# A minibinder for a putative lumazine-binding protein

The binder covers a helix and the neighbouring strands of a putative lumazine-binding protein from Verrucomicrobiales. This surface mixes aromatic rings, charged side chains and glycines that leave the helix backbone exposed.

Target sequence: MRQLSALLLSMLLLSCSQASPADEDAISSFLNRYFSTWSAKDMTGYSGCFHPKARISFVGASGQMDSQGLTEFIHGQTLGHERSPVPMTEVPTDMKITGDERVAQAAVRWKLTKGRETVTGTDYFTLVKTGEGWKIASLVFYND

Starting binder, 64 residues: MSEEQKEFVRRLREAAKNADREGFRKTVIEMKESGLFTKEEIVALASEQDEGTMVGSLPIEEEL

The predicted pose of the binder on its target:
Amino acid sequence: MRQLSALLLSMLLLSCSQASPADEDAISSFLNRYFSTWSAKDMTGYSGCFHPKARISFVGASGQMDSQGLTEFIHGQTLGHERSPVPMTEVPTDMKITGDERVAQAAVRWKLTKGRETVTGTDYFTLVKTGEGWKIASLVFYND
Amino acid sequence: MSEEQKEFVRRLREAAKNADREGFRKTVIEMKESGLFTKEEIVALASEQDEGTMVGSLPIEEEL
């Protein structure tokens, strides 16, 4: 009885420290949609990936930071697509997901292609599970 | 481009790399006031320096 209870508790504690395979699959699919909506210039779909209270921060080369709310960020991303003379495609190249069924974090390497140019970088997401699925609560990112 | 024009472009890129939104905006205004660029050139050059940093995606058309 007590030995089984202790083993079950240990297994439960270990489970609470890592996302389940089903949650990881859902988060991975969500993050792929984040990248695909941006690349397709689907700014309504892209904006829908974020929690309305989300903060998005770019980290500069010496640790300077530019931080925006969702409305300002989406407007800037829309302008970036409008101003580009060529299509821009951003794809994930690596994802490391942790967390539980309520809150998760993801470190995502990405590659941006703009004509013949490429840029790489890293997105650090904090995700929250809502009644409408996973949403981005925080994005902190930098370019290489 | 002239050396003066190249200096403006270097300032844009430096501001973008350093997450310096205000410095970027100020440089755009100075480029307009210099008379050395068309509006279209300023928008194109600003877009080139952004490279996904958010800083260069400012709604700068209102400044021009």
């Amino acid at each position: 009885m007590r030995q089984l209870s202790a083993l079950l508790l240990s297994m439960l504690l270990l489970s609470c420290s890592q996302a389940s395979p089903a949650d990881e699959d859902a988060i991975s699919s969500f993050l792929n949609r984040y990248f695909s909506t941006w690349s397709a210039k689907d700014m309504t779909g892209y904006s829908g990936c974020f929690h309305p209270k989300a903060r998005i921060s770019f980290v500069g080369a010496s640790g300077q930071m530019d931080s925006q709310g969702l409305t300002e960020f989406i407007h800037g991303q829309t302008l970036g697509h409008e101003r580009s003379p060529v299509p821009m495609t951003e794809v994930p190249t690596d994802m490391k997901i942790t967390g539980d069924e309520r809150v998760a974090q993801a470190a995502v390497r990405w590659k941006l292609t703009k004509g013949r140019e490429t840029v790489t970088g890293t997105d650090y997401f904090t995700l929250v599970k809502t009644g409408e699925g996973w949403k981005i609560a925080s994005l902190v990112f930098y370019n290489d | 481009m002239s050396e003066e024009q190249k200096e403006f472009v270097r300032r844009l890129r430096e501001a973008a790399k350093n997450a310096d939104r205000e410095g970027f905006r100020k440089t755009v205004i100075e480029m307009k006031e210099s008379g050395l660029f068309t509006k279209e050139e300023i928008v194109a050059l600003a877009s080139e320096q952004d490279e996904g940093t958010m800083v260069g995606s400012l709604p700068i058309e209102e400044e021009l």

Every statement about binding here rests on prediction, with structures and outcomes alike computed rather than measured. Each candidate makes one or more swaps in the current lead, the best binder so far.

## The binder's central loop and fourth helix

Swapping methionine 54 to glutamate is predicted to be very harmful. In the starting model, this loop methionine lies against target Ile56, Phe58, Phe73 and Phe141, with Asp66 alongside. A negative charge plausibly suits that greasy, partly acidic patch poorly, though the candidate cannot be placed reliably on the target.

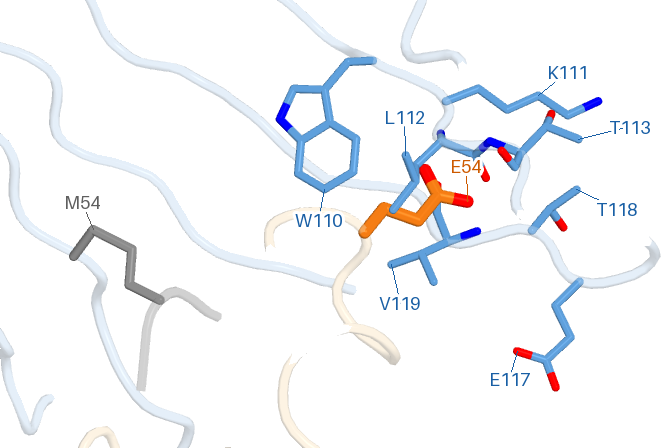
Methionine 54 to glutamate, overlaid on the earlier pose near target Trp110, Leu112 and Glu117, with the old side chain gray, the new orange and target residues blue. Throughout, dashed lines are the polar contacts of just the one model drawn; only those that persist from model to model count as bonds in the text.

Aspartate 50 to serine is disfavored by the calculation. The loop aspartate only grazes target Asn143, and serine keeps no lasting contact. Binder Glu51 gains a salt bridge to target Lys114, so the contacts do not explain the setback.

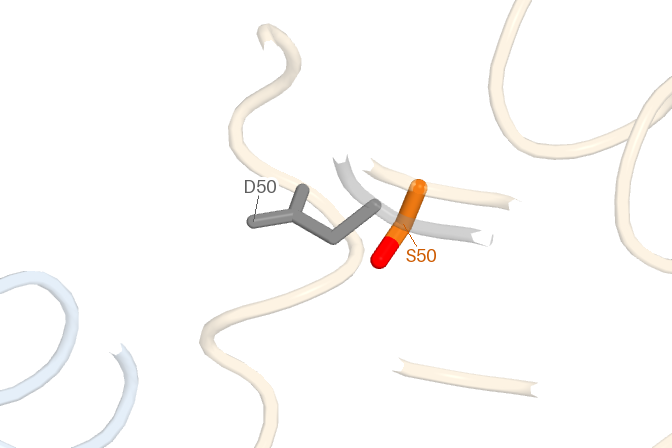
Aspartate 50 to serine, with no target residue near enough to draw.

With leucine 58 to glutamine, the candidate is strongly disfavored. The leucine, in the fourth helix, hydrogen-bonds through its backbone to target Arg83, while the variant finds no dependable placement. Glutamine offers the same backbone, so the lost hydrophobic side chain may be what matters.

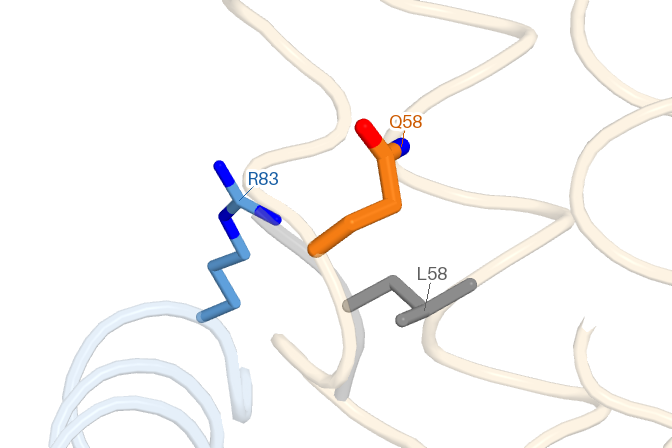
Leucine 58 to glutamine, beside target Arg83.

Proline 59 to leucine is predicted to be helpful and enters the current lead. Proline rests on target His75, whereas leucine has no regular partner, and binder Met54 leaves target Ile56 and Phe58. These losses do not account for a gain; removing proline may let the fourth helix settle differently.

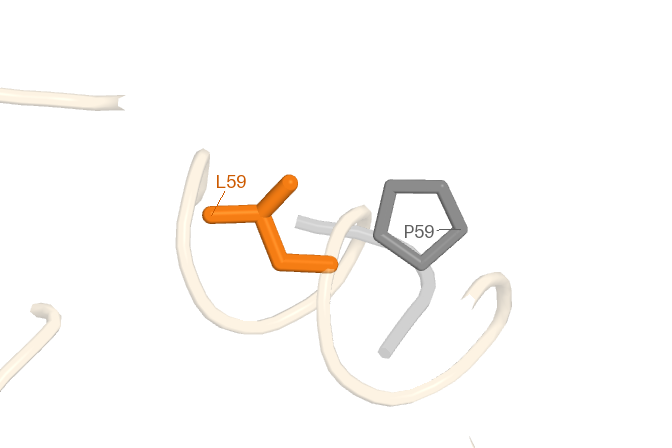
Proline 59 to leucine, with the old binder overlaid on the new pose and no target residue in range.

Together, glutamate 51 to glutamine and leucine 59 to valine are favored, and both are kept. Binder Glu51 only skims target Val119 and Asn143, while the glutamine leans on target Lys114, and the backbone of binder Gly52 now bonds to Asn143. Neither side chain at 59 holds on to the target. Removing a charge near target Glu117 may help, but neither swap can be credited alone.

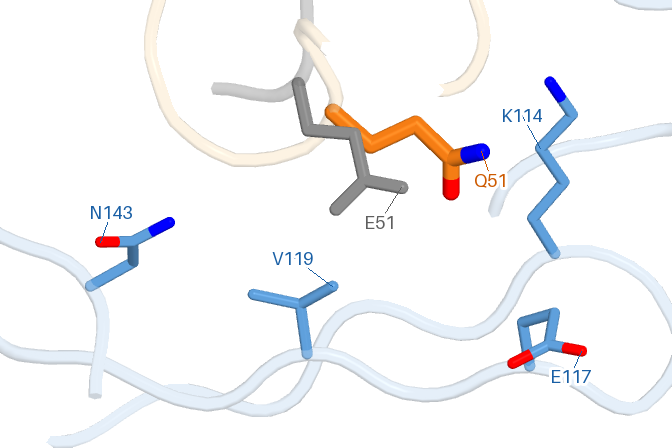
Glutamate 51 to glutamine, among target Lys114, Glu117, Val119 and Asn143.

Changing leucine 58 to proline is predicted to be harmful. In the current lead, the leucine sits against target Glu72 and His75; proline merely brushes target Gln68 and Glu72, and binder Ser57 loses its backbone bond to target Arg83. Proline's shorter reach and missing amide hydrogen probably suit this helical position poorly.

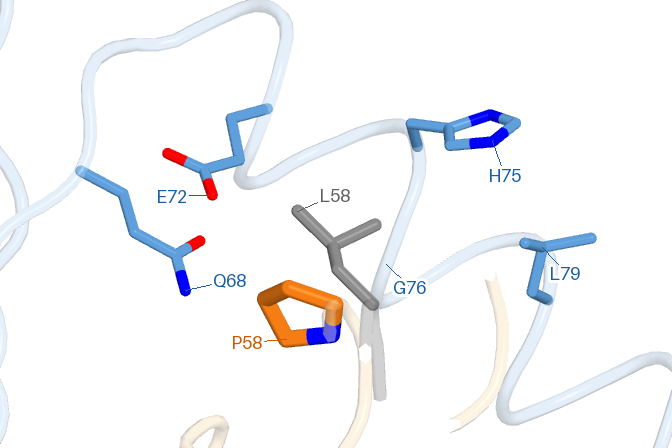
Leucine 58 to proline, facing target Gln68, Glu72 and His75.

Glutamine 51 to methionine is predicted to be harmless, but brings no gain and is not kept. Methionine extends glutamine's contact with target Lys114 to Leu112, Glu117, Thr118 and Val119, while binder Ser47 parts from target Arg83. Touching more surface need not improve a design.

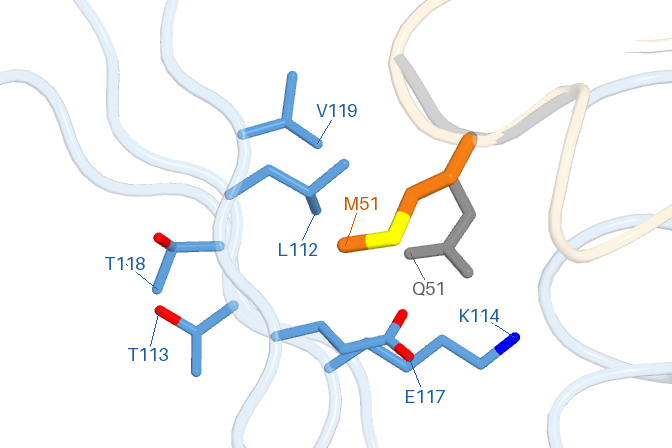
Glutamine 51 to methionine, against target Leu112, Lys114, Glu117 and Val119.

## The binder's first helix and adjoining loop

For arginine 13 to leucine, the calculation is indifferent, and the current lead stands. Arginine only just reaches target Asn143, and leucine has no persistent contact. The backbone bond to Asn143 passes from binder Gly52 to Gln51, among other shifts that may offset one another.

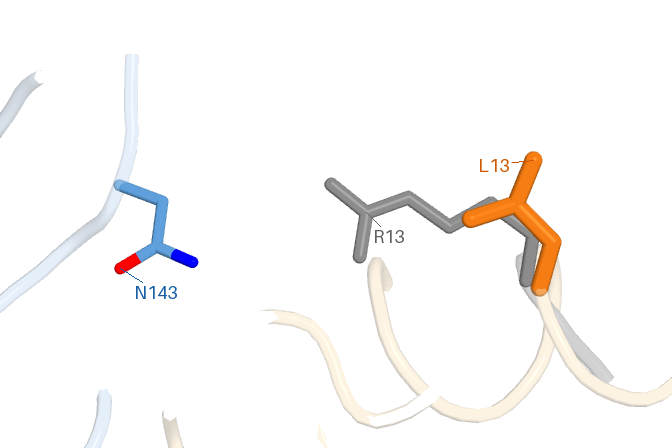
Arginine 13 to leucine, near target Asn143.

Aspartate 20 to glycine is disfavored. A faint contact with target Gln64 disappears, as does the bond from binder Gly52 to target Asn143. Since the aspartate contributes little directly, glycine may cost something by loosening the loop.

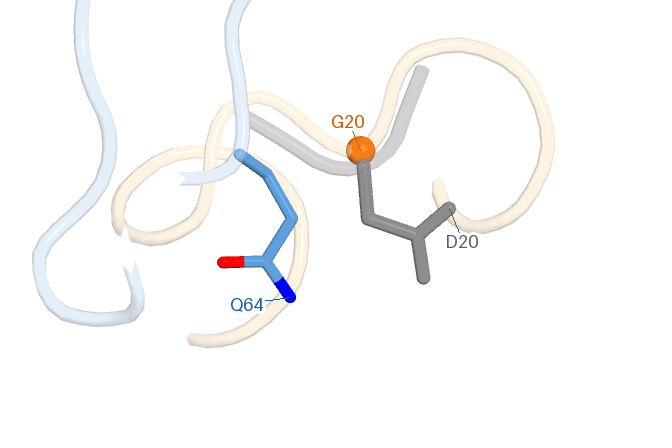
Aspartate 20 to glycine, near target Gln64.

## The target strands at Asp66 and Asn143

The swap of valine 55 to leucine is favored by the calculation and carried forward. This fourth-helix residue moves from target Phe58 to Asp66. New hydrogen bonds join binder Gln51 to target Asn143, the binder Gly52 backbone to target Gln77 in place of Asn143, and binder Thr53 to target Asp66. The longer side chain may reseat the whole central loop.

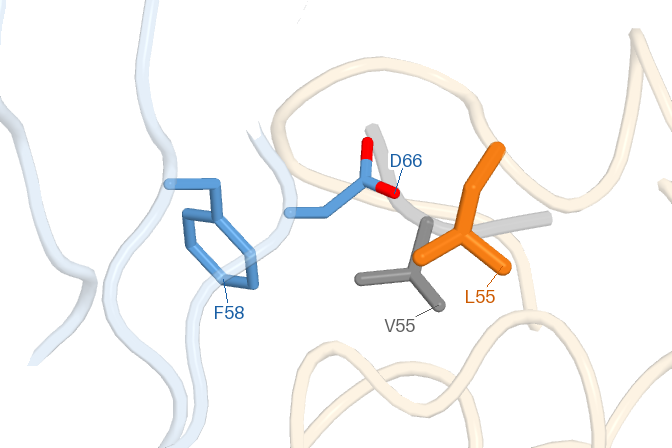
Valine 55 to leucine, with target Phe58 and Asp66.

A candidate pairing arginine 21 to proline with glutamine 51 to tyrosine is predicted to be very harmful. The arginine, in the second helix, forms salt bridges with target Asp66 and Glu72; proline simply rests on Asp66. Tyrosine trades glutamine's bond to target Asn143 for one to Glu117 and lies against target Val119. The lost charge pairing is a likely cause, though neither swap is tested alone.

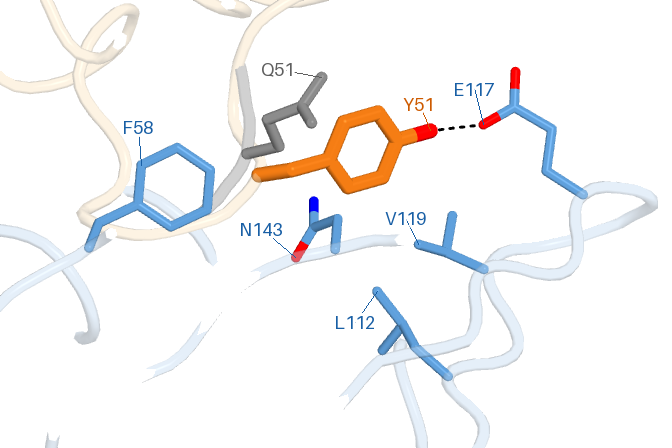
Glutamine 51 to tyrosine, among target Glu117, Val119 and Asn143.

Leucine 55 to isoleucine is neutral in the calculation, so leucine stays. Both side chains meet target Asp66, although binder Met54 slips off target Gly80. At this size, the position of the branch seems to matter little.

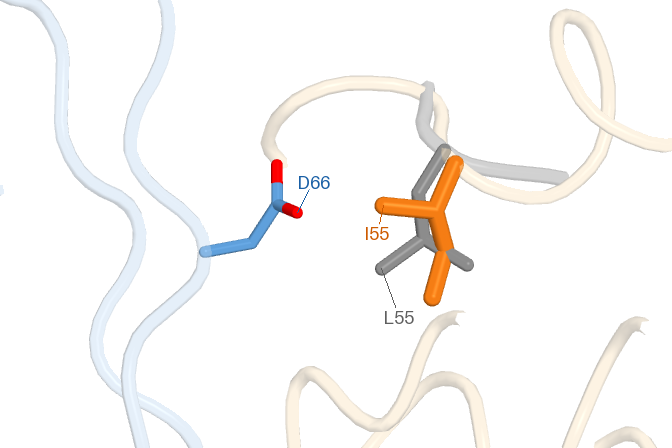
Leucine 55 to isoleucine, beside target Asp66.

Combining aspartate 20 to asparagine with glutamine 51 to arginine is disfavored. Asparagine drops the light touch on target Gln64, while arginine forms a salt bridge with target Glu117 and bonds to target Asn143 through its backbone instead of its side chain. Meanwhile, binder Thr53 loses target Asp66, Gln68 and Phe73, and binder Glu62 approaches the like-charged target Glu72. These costs may outweigh the new salt bridge, and either swap could be responsible.

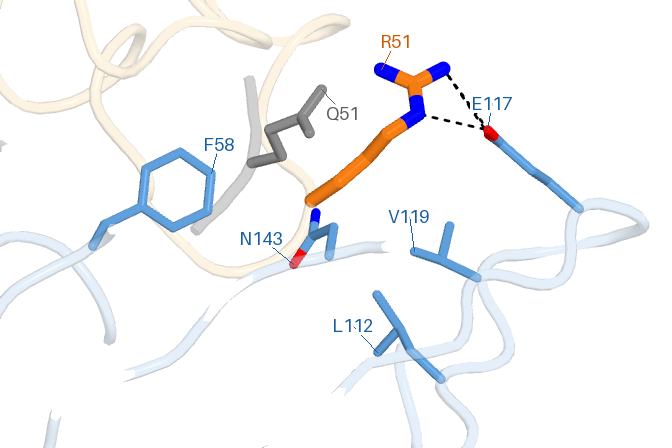
Glutamine 51 to arginine, among target Glu117, Val119 and Asn143.

## Along the target helix

Methionine 54 to leucine is predicted to do considerable harm. In the current lead, methionine lies along target Gly76, Gln77 and Gly80. Leucine keeps only the latter two, and the hydrogen bonds from binder Gln51, Gly52 and Thr53 to target Asn143, Gln77 and Asp66 are lost. A branched side chain may fit this flat stretch of helix less easily.

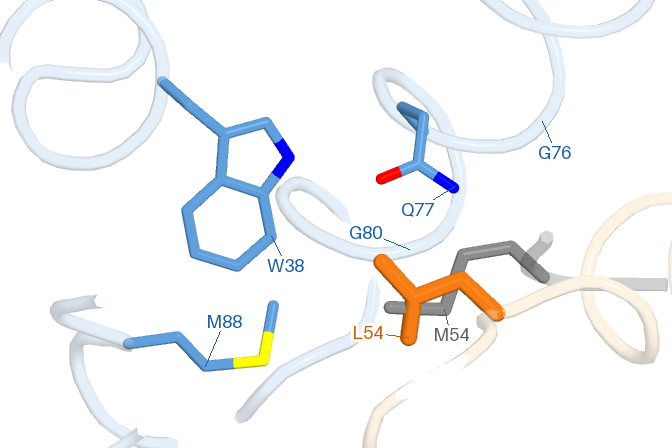
Methionine 54 to leucine, by target Gly76, Gln77 and Gly80.

Methionine 54 to isoleucine is heavily disfavored. Isoleucine leaves the glycine-lined stretch for target Phe58, Gln68, Phe73 and Phe141, the patch that binder Thr53 occupies in the current lead. The same loop hydrogen bonds disappear, again suggesting that branching displaces the loop.

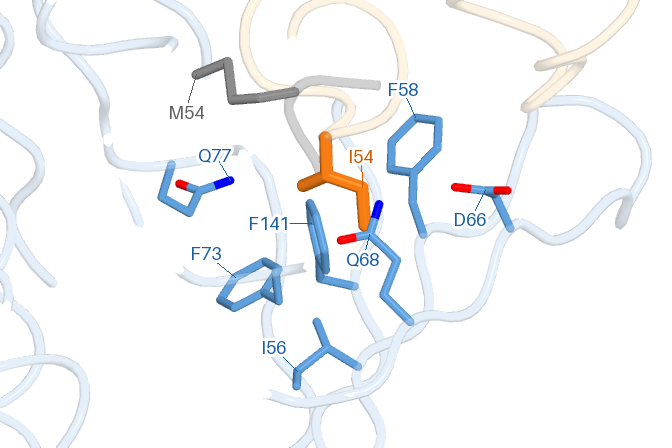
Methionine 54 to isoleucine, with target Phe58, Gln68, Phe73 and Phe141.

Turning leucine 58 to isoleucine is predicted to be harmless, without displacing the current lead. Isoleucine retains leucine's contacts with target Glu72 and Gly76 but gives up His75. Taken with glutamine and proline, this suggests a preference for a sizeable hydrophobic residue compatible with a helix.

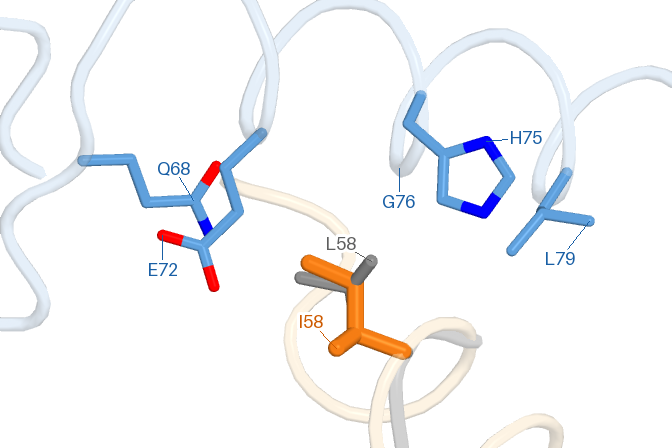
Leucine 58 to isoleucine, facing target Glu72, His75 and Gly76.

Valine 28 to isoleucine with methionine 54 to glycine leaves the prediction essentially unchanged, and neither is kept. Position 28, in the second helix, has no stable target contact either way. Glycine only grazes target Gly76 and Gln77, where methionine lies snugly, and binder Thr53 loses its bond to target Asp66. Unless the swap at 28 compensates, having no side chain at 54 seems less costly than having an ill-fitting one. That lost bond alone therefore seems insufficient to explain the leucine and isoleucine results.

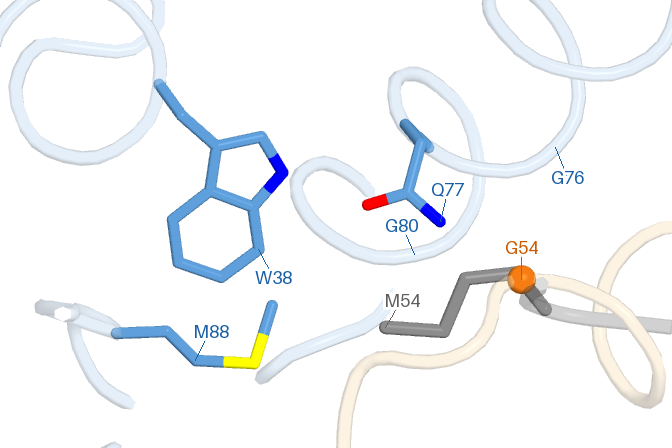
Methionine 54 to glycine, by target Gly76, Gln77 and Gly80.

## The whole interface

The best design overall carries glutamate 51 to glutamine, valine 55 to leucine and proline 59 to valine, and the calculation favors it strongly over the start.

Its sequence: MSEEQKEFVRRLREAAKNADREGFRKTVIEMKESGLFTKEEIVALASEQDQGTMLGSLVIEEEL

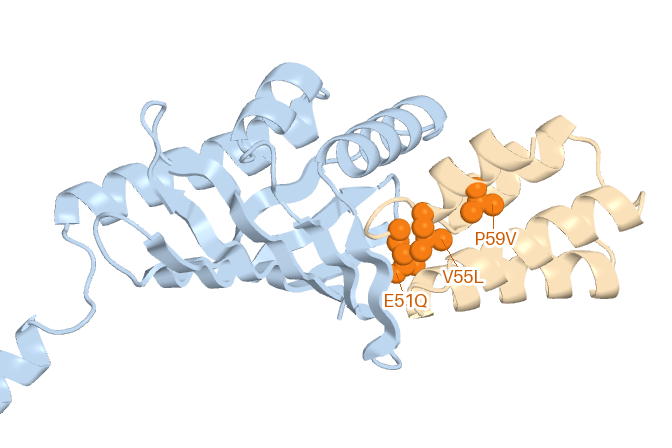
The final complex, with the target pale blue, the binder pale orange and side chains that differ from the start as orange spheres.

In this confidently modelled interface, binder Thr53 sits among target Phe58, Phe73 and Phe141, and its loop hydrogen-bonds to target Asp66, Gln77 and Asn143. Binder Lys17 and Ala19 meet target Ala61 and the adjoining strands, while binder Ser57, Leu58, Ile60 and Glu61 follow the target helix.

On the binder, the predictions favor leucine or isoleucine at 55 and 58, and an aliphatic residue over proline at 59. At 54 they favor flexible, unbranched methionine, with glycine tolerated in a paired swap. They accept neutral glutamine or methionine at 51, and support keeping Asp20 and, less certainly, Arg21 opposite target Asp66 and Glu72. They argue against glutamate, leucine or isoleucine at 54, glutamine or proline at 58, glycine at 20 and serine at 50.